# Fitting a minibinder to bacterial dihydrofolate reductase

A binder at this site on bacterial dihydrofolate reductase faces mixed chemistry. Aliphatic and aromatic side chains lie among charged residues and loop backbone, so covering nonpolar surface risks stripping water from polar groups that then need partners. The starting design is an 88-residue minibinder, and each trial applies one or more swaps to the best design so far, the parent. All structures and outcomes here are computed; none is measured.

Target sequence: MSLSIIVARAENGVIGKDNRLIWHLSDDLKRFKSLTMGHAIIMGRKTFESLPKVLPGRVHYVLTGSRDYEAPEGVRLFHSVEELLSALPEDENFVIGGEHMYREMLPYADTLYITEIRKSYEGDAFFPEFDGKDWELVEKEAASGDIPHDFCTYKRIKK

Starting binder: GGKTKREKAKEIKEKIEKGEDVGEDEDEDFRAVQHFVRRMRDHPELMEEIKELLEKIANADEKEREKLLKELLELLDDNAPMVVYAPQ

Predicted complex (target, then binder):
């Protein structure tokens, strides 16, 4: 089992504002789909509720404090990080947000797929800081357009 | 009696244009469209793409409408994976 985080963030660390997307990058959305297809995706309840529907081809693992929360068939509900981690398949598993989930799951992550957007935005949600000494940049692909960005892959340095 | 798919598509398009609440349909497909619109309303290019597909659906025969609805749902799937939530 391995745990990956996938996120797009602004230069100043912002990942969202008012529970909404700030930018629209079609190549980033295609990358998200390509990387996550066929894998488990891990999210908080509010991120799950923001999706228009259950995403095809990806099993949804949802963390919620509410024990009477109801979800569509095939969505897996958990009430602690420990329960959720214990249930993950022997495969690559992707944390897709939001801010609280990124913060809770970062200590367990092996890989970070970060789209580094080369602009700062005003926002109210942030990706947590991580120590550069613990992470190696193993891939960087520059992308251009109206909003320049880089697709970066970081791997945890095991000691 | 419920509304036809043609009528639902037309009504949702008009509500997007007017900036009104798009509602919550009992039909799973239209409910997904309405949910997406509520989250992505401040993305005008996406709203134009959705309105264009809804207009085509409203003017299509049944066979073409089924095909166009699949295209609309694919647009939602392609654009669904976002930074969507931050606890305050």
């Amino acid at each position: 089992m391995s745990l990956s985080i996938i996120v797009a963030r602004a230069e100043n660390g912002v990942i969202g504002k008012d529970n909404r997307l700030i930018w629209h990058l079609s190549d980033d959305l295609k990358r998200f789909k390509s990387l996550t297809m066929g894998h488990a995706i891990i999210m908080g309840r509010k991120t799950f509720e923001s999706l228009p529907k259950v995403l095809p081809g990806r099993v949804h693992y949802v963390l919620t404090g509410s024990r009477d929360y109801e979800a569509p068939e095939g969505v897996r509900l958990f009430h602690s990080v420990e329960e959720l981690l214990s249930a993950l398949p022997e495969d690559e598993n992707f944390v897709i947000g939001g801010e609280h989930m990124y913060r809770e799951m970062l200590p367990y992550a092996d890989t970070l797929y970060i789209t580094e957007i080369r602009k700062s935005y005003e926002g109210d949600a942030f990706f947590p800081e991580f120590d550069g000494k613990d992470w190696e940049l193993v891939e960087k692909e520059a992308a251009s357009g109206d909003i320049p960005h880089d697709f970066c892959t970081y791997k945890r340095i095991k000691k | 009696g419920g509304k036809t798919k043609r009528e639902k598509a037309k009504e949702i398009k008009e509500k997007i244009e007017k900036g009104e609440d798009v509602g919550e349909d009992e039909d799973e497909d239209f409910r997904a469209v309405q949910h997406f619109v509520r989250r992505m309303r401040d993305h005008p290019e996406l709203m134009e793409e959705i309105k264009e597909l809804l207009e085509k659906i409203a003017n299509a025969d049944e066979k073409e409408r089924e095909k166009l609805l699949k295209e609309l749902l694919e647009l939602l799937d392609d654009n669904a994976p976002m930074v969507v939530y931050a606890p305050q």

## 1. L73V

Binder L73, in helix 4, only grazes target K53. Shortening it to valine is predicted to be neutral, and the parent stays. V73 makes the same marginal contact, suggesting that this position contributes little.

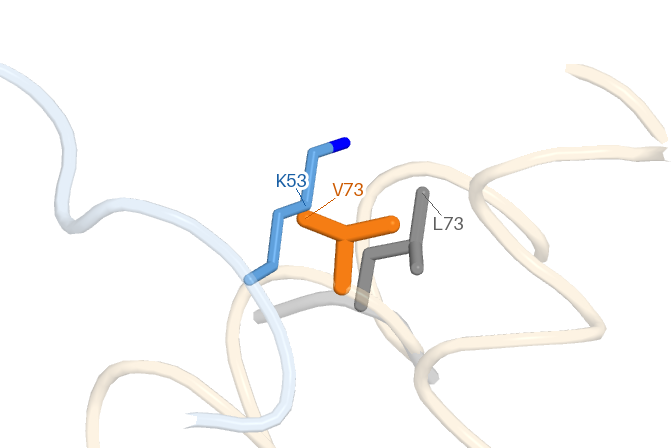
Binder swap L73V beside target K53, with the old side chain gray, the new one orange and target residues blue. These views use one predicted model apiece and draw its polar contacts as dashes; a bond that most other predictions lack is treated as absent in the text.

## 2. H43P and P87V

Both swaps lie in binder loops: H43 brushes target L21, I22 and H24, while P87 rests on target E99. The predicted effect is neutral, so neither is kept. P43 meets target H24, and V87 lies against target K46 and T47 with a backbone hydrogen bond to E99. Binder D42 loses its salt bridge to target R20, which may offset these gains.

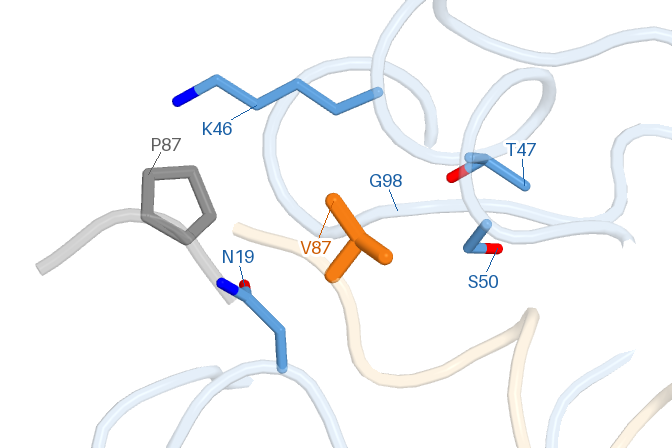
P87V near target N19, K46, T47, S50 and G98, with the old binder superimposed on the new pose.

## 3. A80F and V83Q

In binder helix 4, A80 sits against target L55, and V83 skims target R20 and L21. The pair is predicted to be strongly deleterious and is discarded. No reliable pose emerges. Phenylalanine may crowd a space suited to alanine, or glutamine may bury an unpaired amide; the effects cannot be separated.

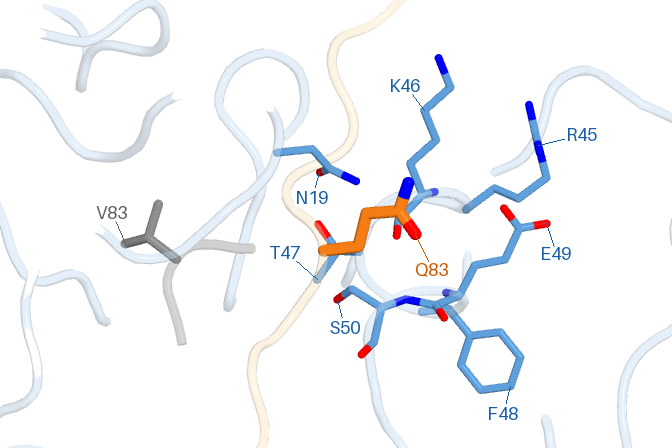
V83Q near target N19 and R45 through S50, with the variant overlaid on the parent's pose.

## 4. L76G, D77M and M82Y

These binder helix 4 residues touch target P52 (L76), P56 (D77), and L21, H24 and L29 (M82). Changing them together is predicted to be deleterious, and the parent stands. The binding pose is uncertain, leaving the cause open. Glycine can destabilize a helix, and a rigid tyrosine may fit poorly where methionine can flex.

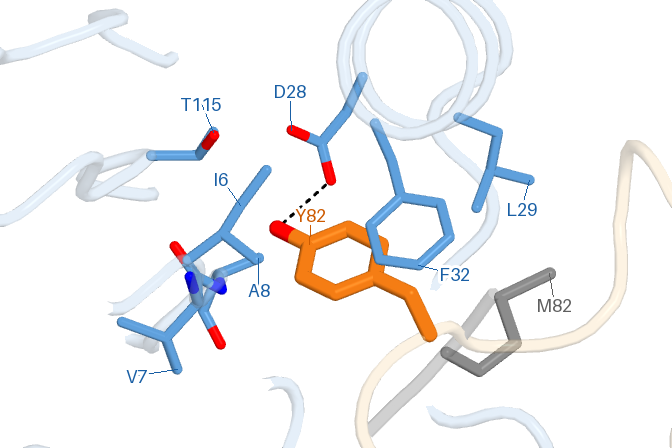
M82Y with target I6, V7, A8, D28, L29, F32 and T115.

## 5. A86S

Binder A86, in the terminal loop, lies at the edge of contact with target N19 and A125. Serine is predicted to be neutral here and is not retained. S86 hydrogen-bonds to target N19 through its backbone, so the added hydroxyl apparently offers little.

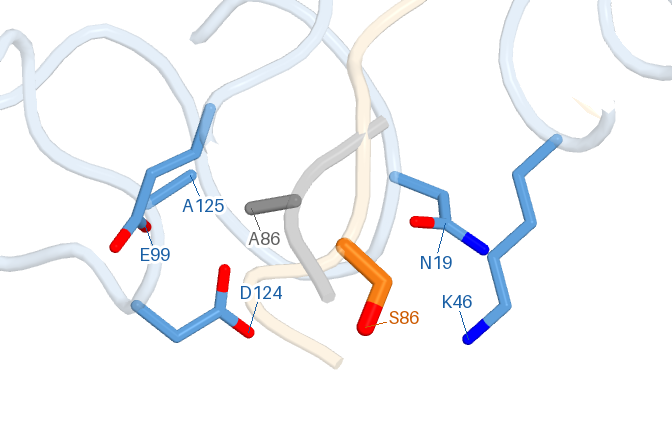
A86S among target N19, K46, E99, D124 and A125.

## 6. D78F

Binder D78, in helix 4, forms a salt bridge with target K33. Phenylalanine is predicted to be strongly beneficial, and this variant becomes the parent. F78 lies against target L29 and K30, while binder D77 gains a salt bridge to target K53. Covering leucine and, presumably, the hydrocarbon stem of lysine is probably worth more than the old ion pair, which must compete with water.

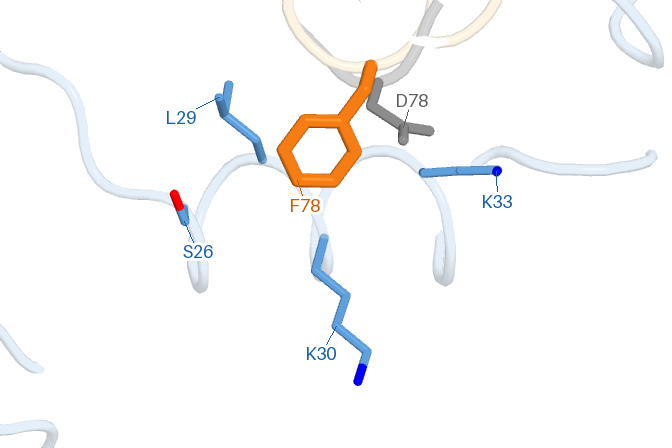
D78F beside target S26, L29, K30 and K33.

## 7. D42T and A86L

Binder loop residue D42 pairs with target R20, and A86 now leans on target N19. The predicted outcome is deleterious, so the parent is unchanged. T42 hydrogen-bonds to target R20, and L86 still meets N19. Losing the complementary charge may be costly, as may placing a larger nonpolar group beside an amide.

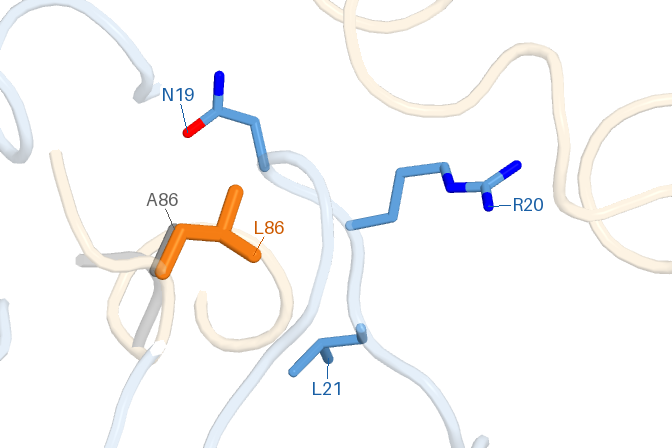
A86L next to target N19, R20 and L21.

## 8. D77M

Binder D77 touches target P56 and makes its salt bridge with target K53. On its own, methionine is predicted to be strongly deleterious and is rejected. The complex has no dependable pose. Loss of the salt bridge is one explanation, but a long nonpolar side chain may also be hard to accommodate here.

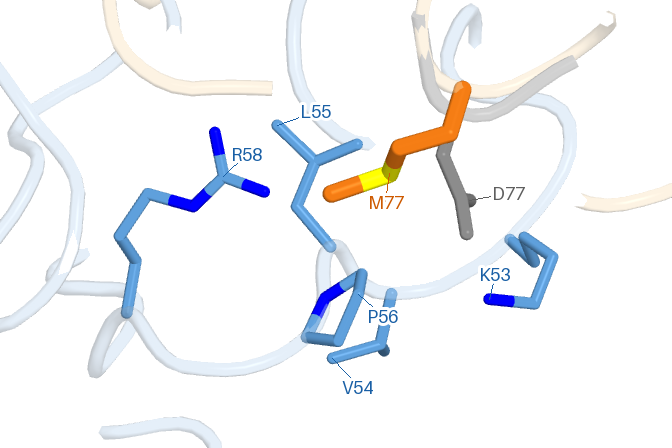
D77M near target K53, V54, L55, P56 and R58, with the variant placed on the parent's pose.

## 9. R39K and P87V

Binder R39, in helix 2, touches target S50 and hydrogen-bonds to the backbone of target N19, while its own backbone bonds to target R20. Binder P87 only skirts target N19 and E99. Together the swaps are predicted to be beneficial, and both enter the parent.

K39 keeps the target R20 and S50 contacts but loses the N19 bond. V87 again meets target K46 and T47 and bonds backbone to backbone with E99, while binder Y85 reaches target I6. Unlike proline, valine has a backbone NH to donate, which may help anchor the tail. P87V was part of a neutral pair in trial 2, however, so it cannot take sole credit.

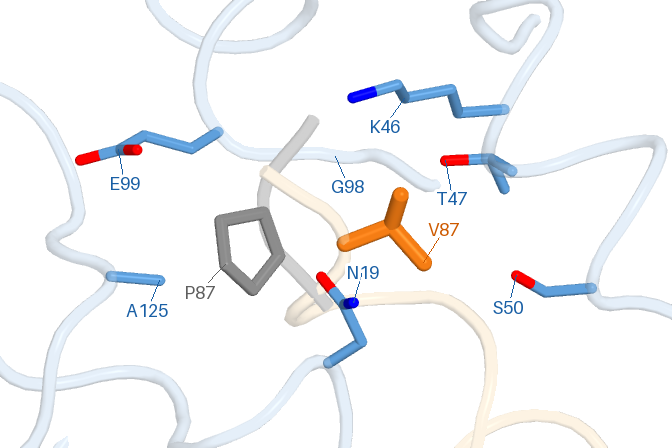
P87V among target N19, K46, T47, S50, G98, E99 and A125.

## 10. H43F, D77S and V83L

Binder H43 now rests on target H24, D77 lies against target L55 and P56, and V83 has only glancing contact with target N19, S50 and P52. This combination is predicted to be beneficial, and all three swaps are carried forward.

F43 spans target R20 and H24, suitable partners for an aromatic ring. L83 reaches target P52 and hydrogen-bonds through its backbone to S50. In the tail, binder Y85 gains target Y102, and binder Q88 gains target E99 and A125. Better packing is a plausible cause, though no swap is isolated. S77 makes little contact, which suggests that position 77 needs no charge and that methionine's bulk or nonpolar character was the difficulty in trial 8.

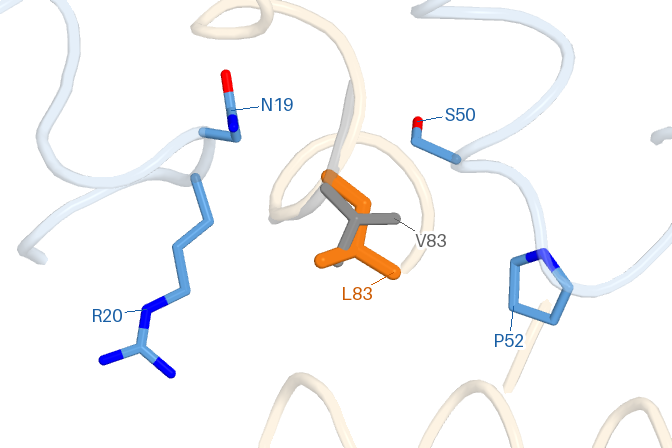
V83L beside target N19, R20, S50 and P52.

## 11. D42W and M82L

Binder D42 holds its salt bridge with target R20. Binder M82 nestles against target L21, W23 and H24, with a backbone hydrogen bond to L21. These swaps are predicted to be deleterious, and both are dropped. W42 lies against target R20 without pairing its charge, and L82 keeps the backbone bond but no longer reaches target W23. Binder F43 also loses target R20. Either the missing charge or leucine's shorter reach could be responsible.

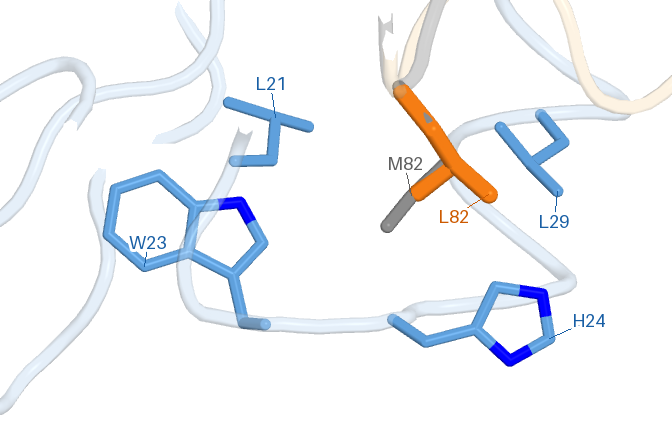
M82L with target L21, W23, H24 and L29.

## 12. Q88L

The binder's last residue, Q88, contacts target D124 and A125 and hydrogen-bonds to N19, E99 and the D124 backbone. For leucine the prediction is neutral, so glutamine stays. L88 retains its backbone bond to target N19 and lies against E99, D124 and A125. Packing may compensate for the lost hydrogen bonds, or those bonds may be worth little at a chain end.

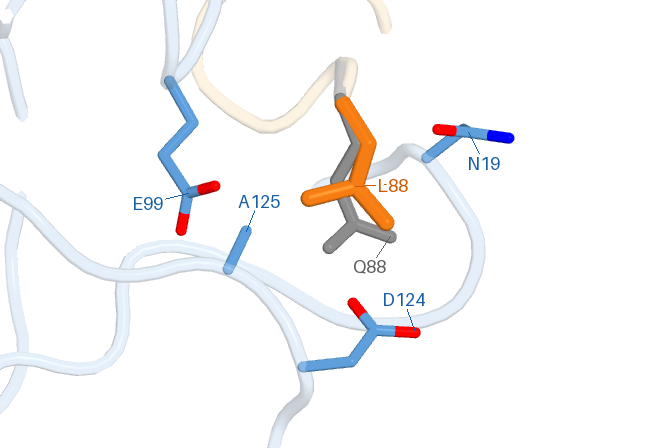
Q88L near target N19, E99, D124 and A125.

## 13. L83V and A86P

Binder L83 touches target P52 and bonds to S50, while A86 now sits against target I15, G16 and R20. The result is predicted to be deleterious, leaving the parent in place. V83 keeps the bond but loses target P52. P86 adds contact with target N19 and L21, yet binder Y85 loses target Y102 and binder F43 loses target R20. Proline may constrain the tail unfavorably despite touching more of the target.

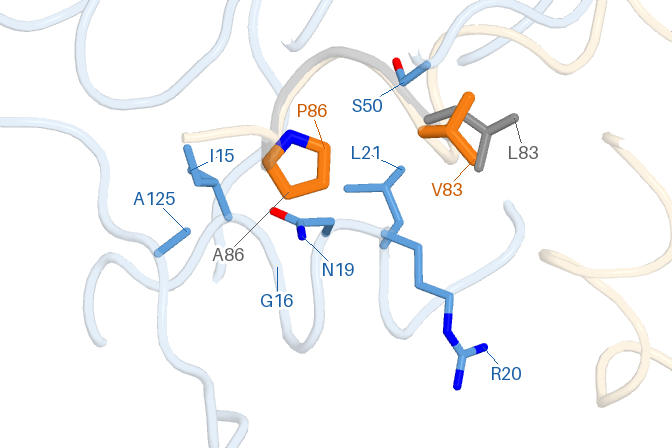
A86P and L83V with target I15, G16, N19, R20, L21, S50 and A125.

## 14. F43I, L83Q and V87M

Binder F43 covers target R20 and H24, L83 meets target S50 and P52, and V87 contacts target K46, T47 and E99. Replacing all three is predicted to be strongly deleterious, and none is adopted. Without a trustworthy pose, contacts cannot explain the loss. Glutamine at binder position 83 also featured in trial 3, making it a suspect, though it is never tested alone.

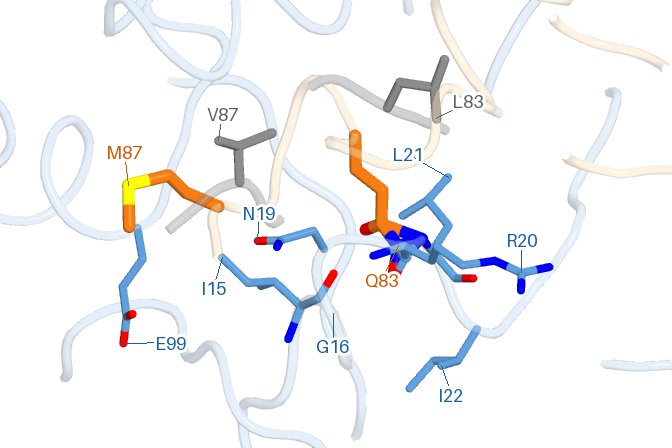
L83Q and V87M near target I15, G16, N19, R20, L21, I22 and E99.

## 15. F43Y and L83V

Binder F43 again starts against target R20 and H24, and L83 against target P52. The pair is predicted to be neutral, and the parent is retained. Y43 keeps target R20 and trades H24 for a hydrogen bond to the L21 backbone, while V83 touches target S50. Valine's apparent tolerance here points toward A86P as the liability in trial 13, unless tyrosine is masking a loss.

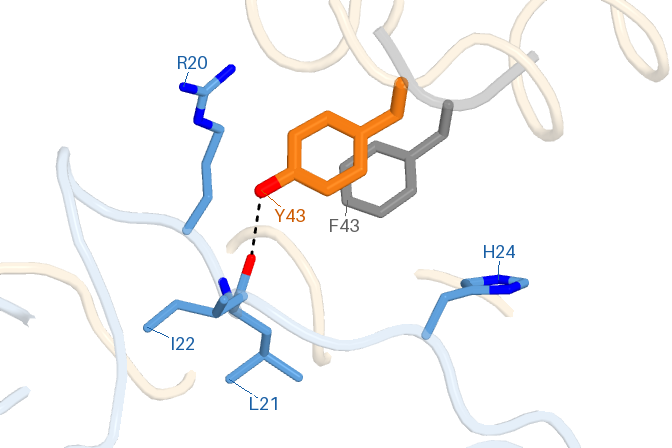
F43Y beside target R20, L21, I22 and H24.

## The resulting design

The best design comes from trial 10 and carries R39K, H43F, D77S, D78F, V83L and P87V. It has a confidently modelled interface and is predicted to be a large improvement on the start.

Final binder: GGKTKREKAKEIKEKIEKGEDVGEDEDEDFRAVQHFVRKMRDFPELMEEIKELLEKIANADEKEREKLLKELLELLSFNAPMLVYAVQ

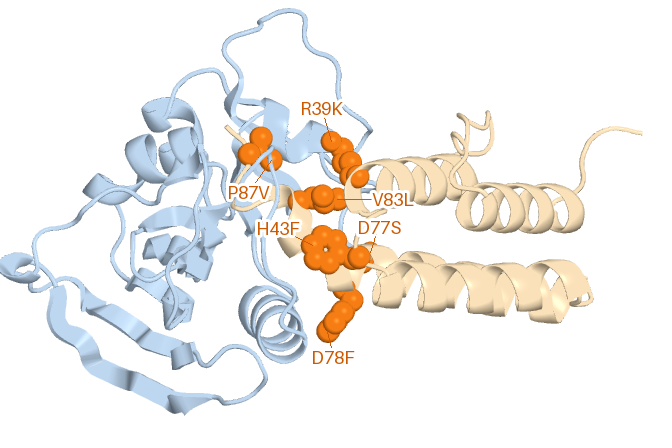
The final complex, with the target pale blue, the binder pale orange and side chains that differ from the start as orange spheres.

## What the target wants

The predictions favor a largely nonpolar stretch at the binder's C-terminal end, secured by backbone hydrogen bonds. The clearest preference is for phenylalanine over aspartate at binder position 78, against target L29 and K30. Binder M82 reaches target W23, V84 contacts target T47, L51 and I96, and Y85 sits among target I6, V7, A8, L21, F32 and Y102, although positions 84 and 85 were never varied. Binder helix 2 adds contact with target S50 and P52.

Evidence from combined swaps more tentatively favors an aromatic residue at binder position 43 and aspartate at 42, both by target R20, with leucine or valine at 83, valine at 87, and small residues at 77, 80 and 86. Positions 73 and 88 tolerate the substitutions tried. The firmest thing to avoid is methionine at 77. Glutamine at 83, phenylalanine at 80, leucine or proline at 86, and replacement of D42 or M82 all occur only in combinations predicted to be deleterious.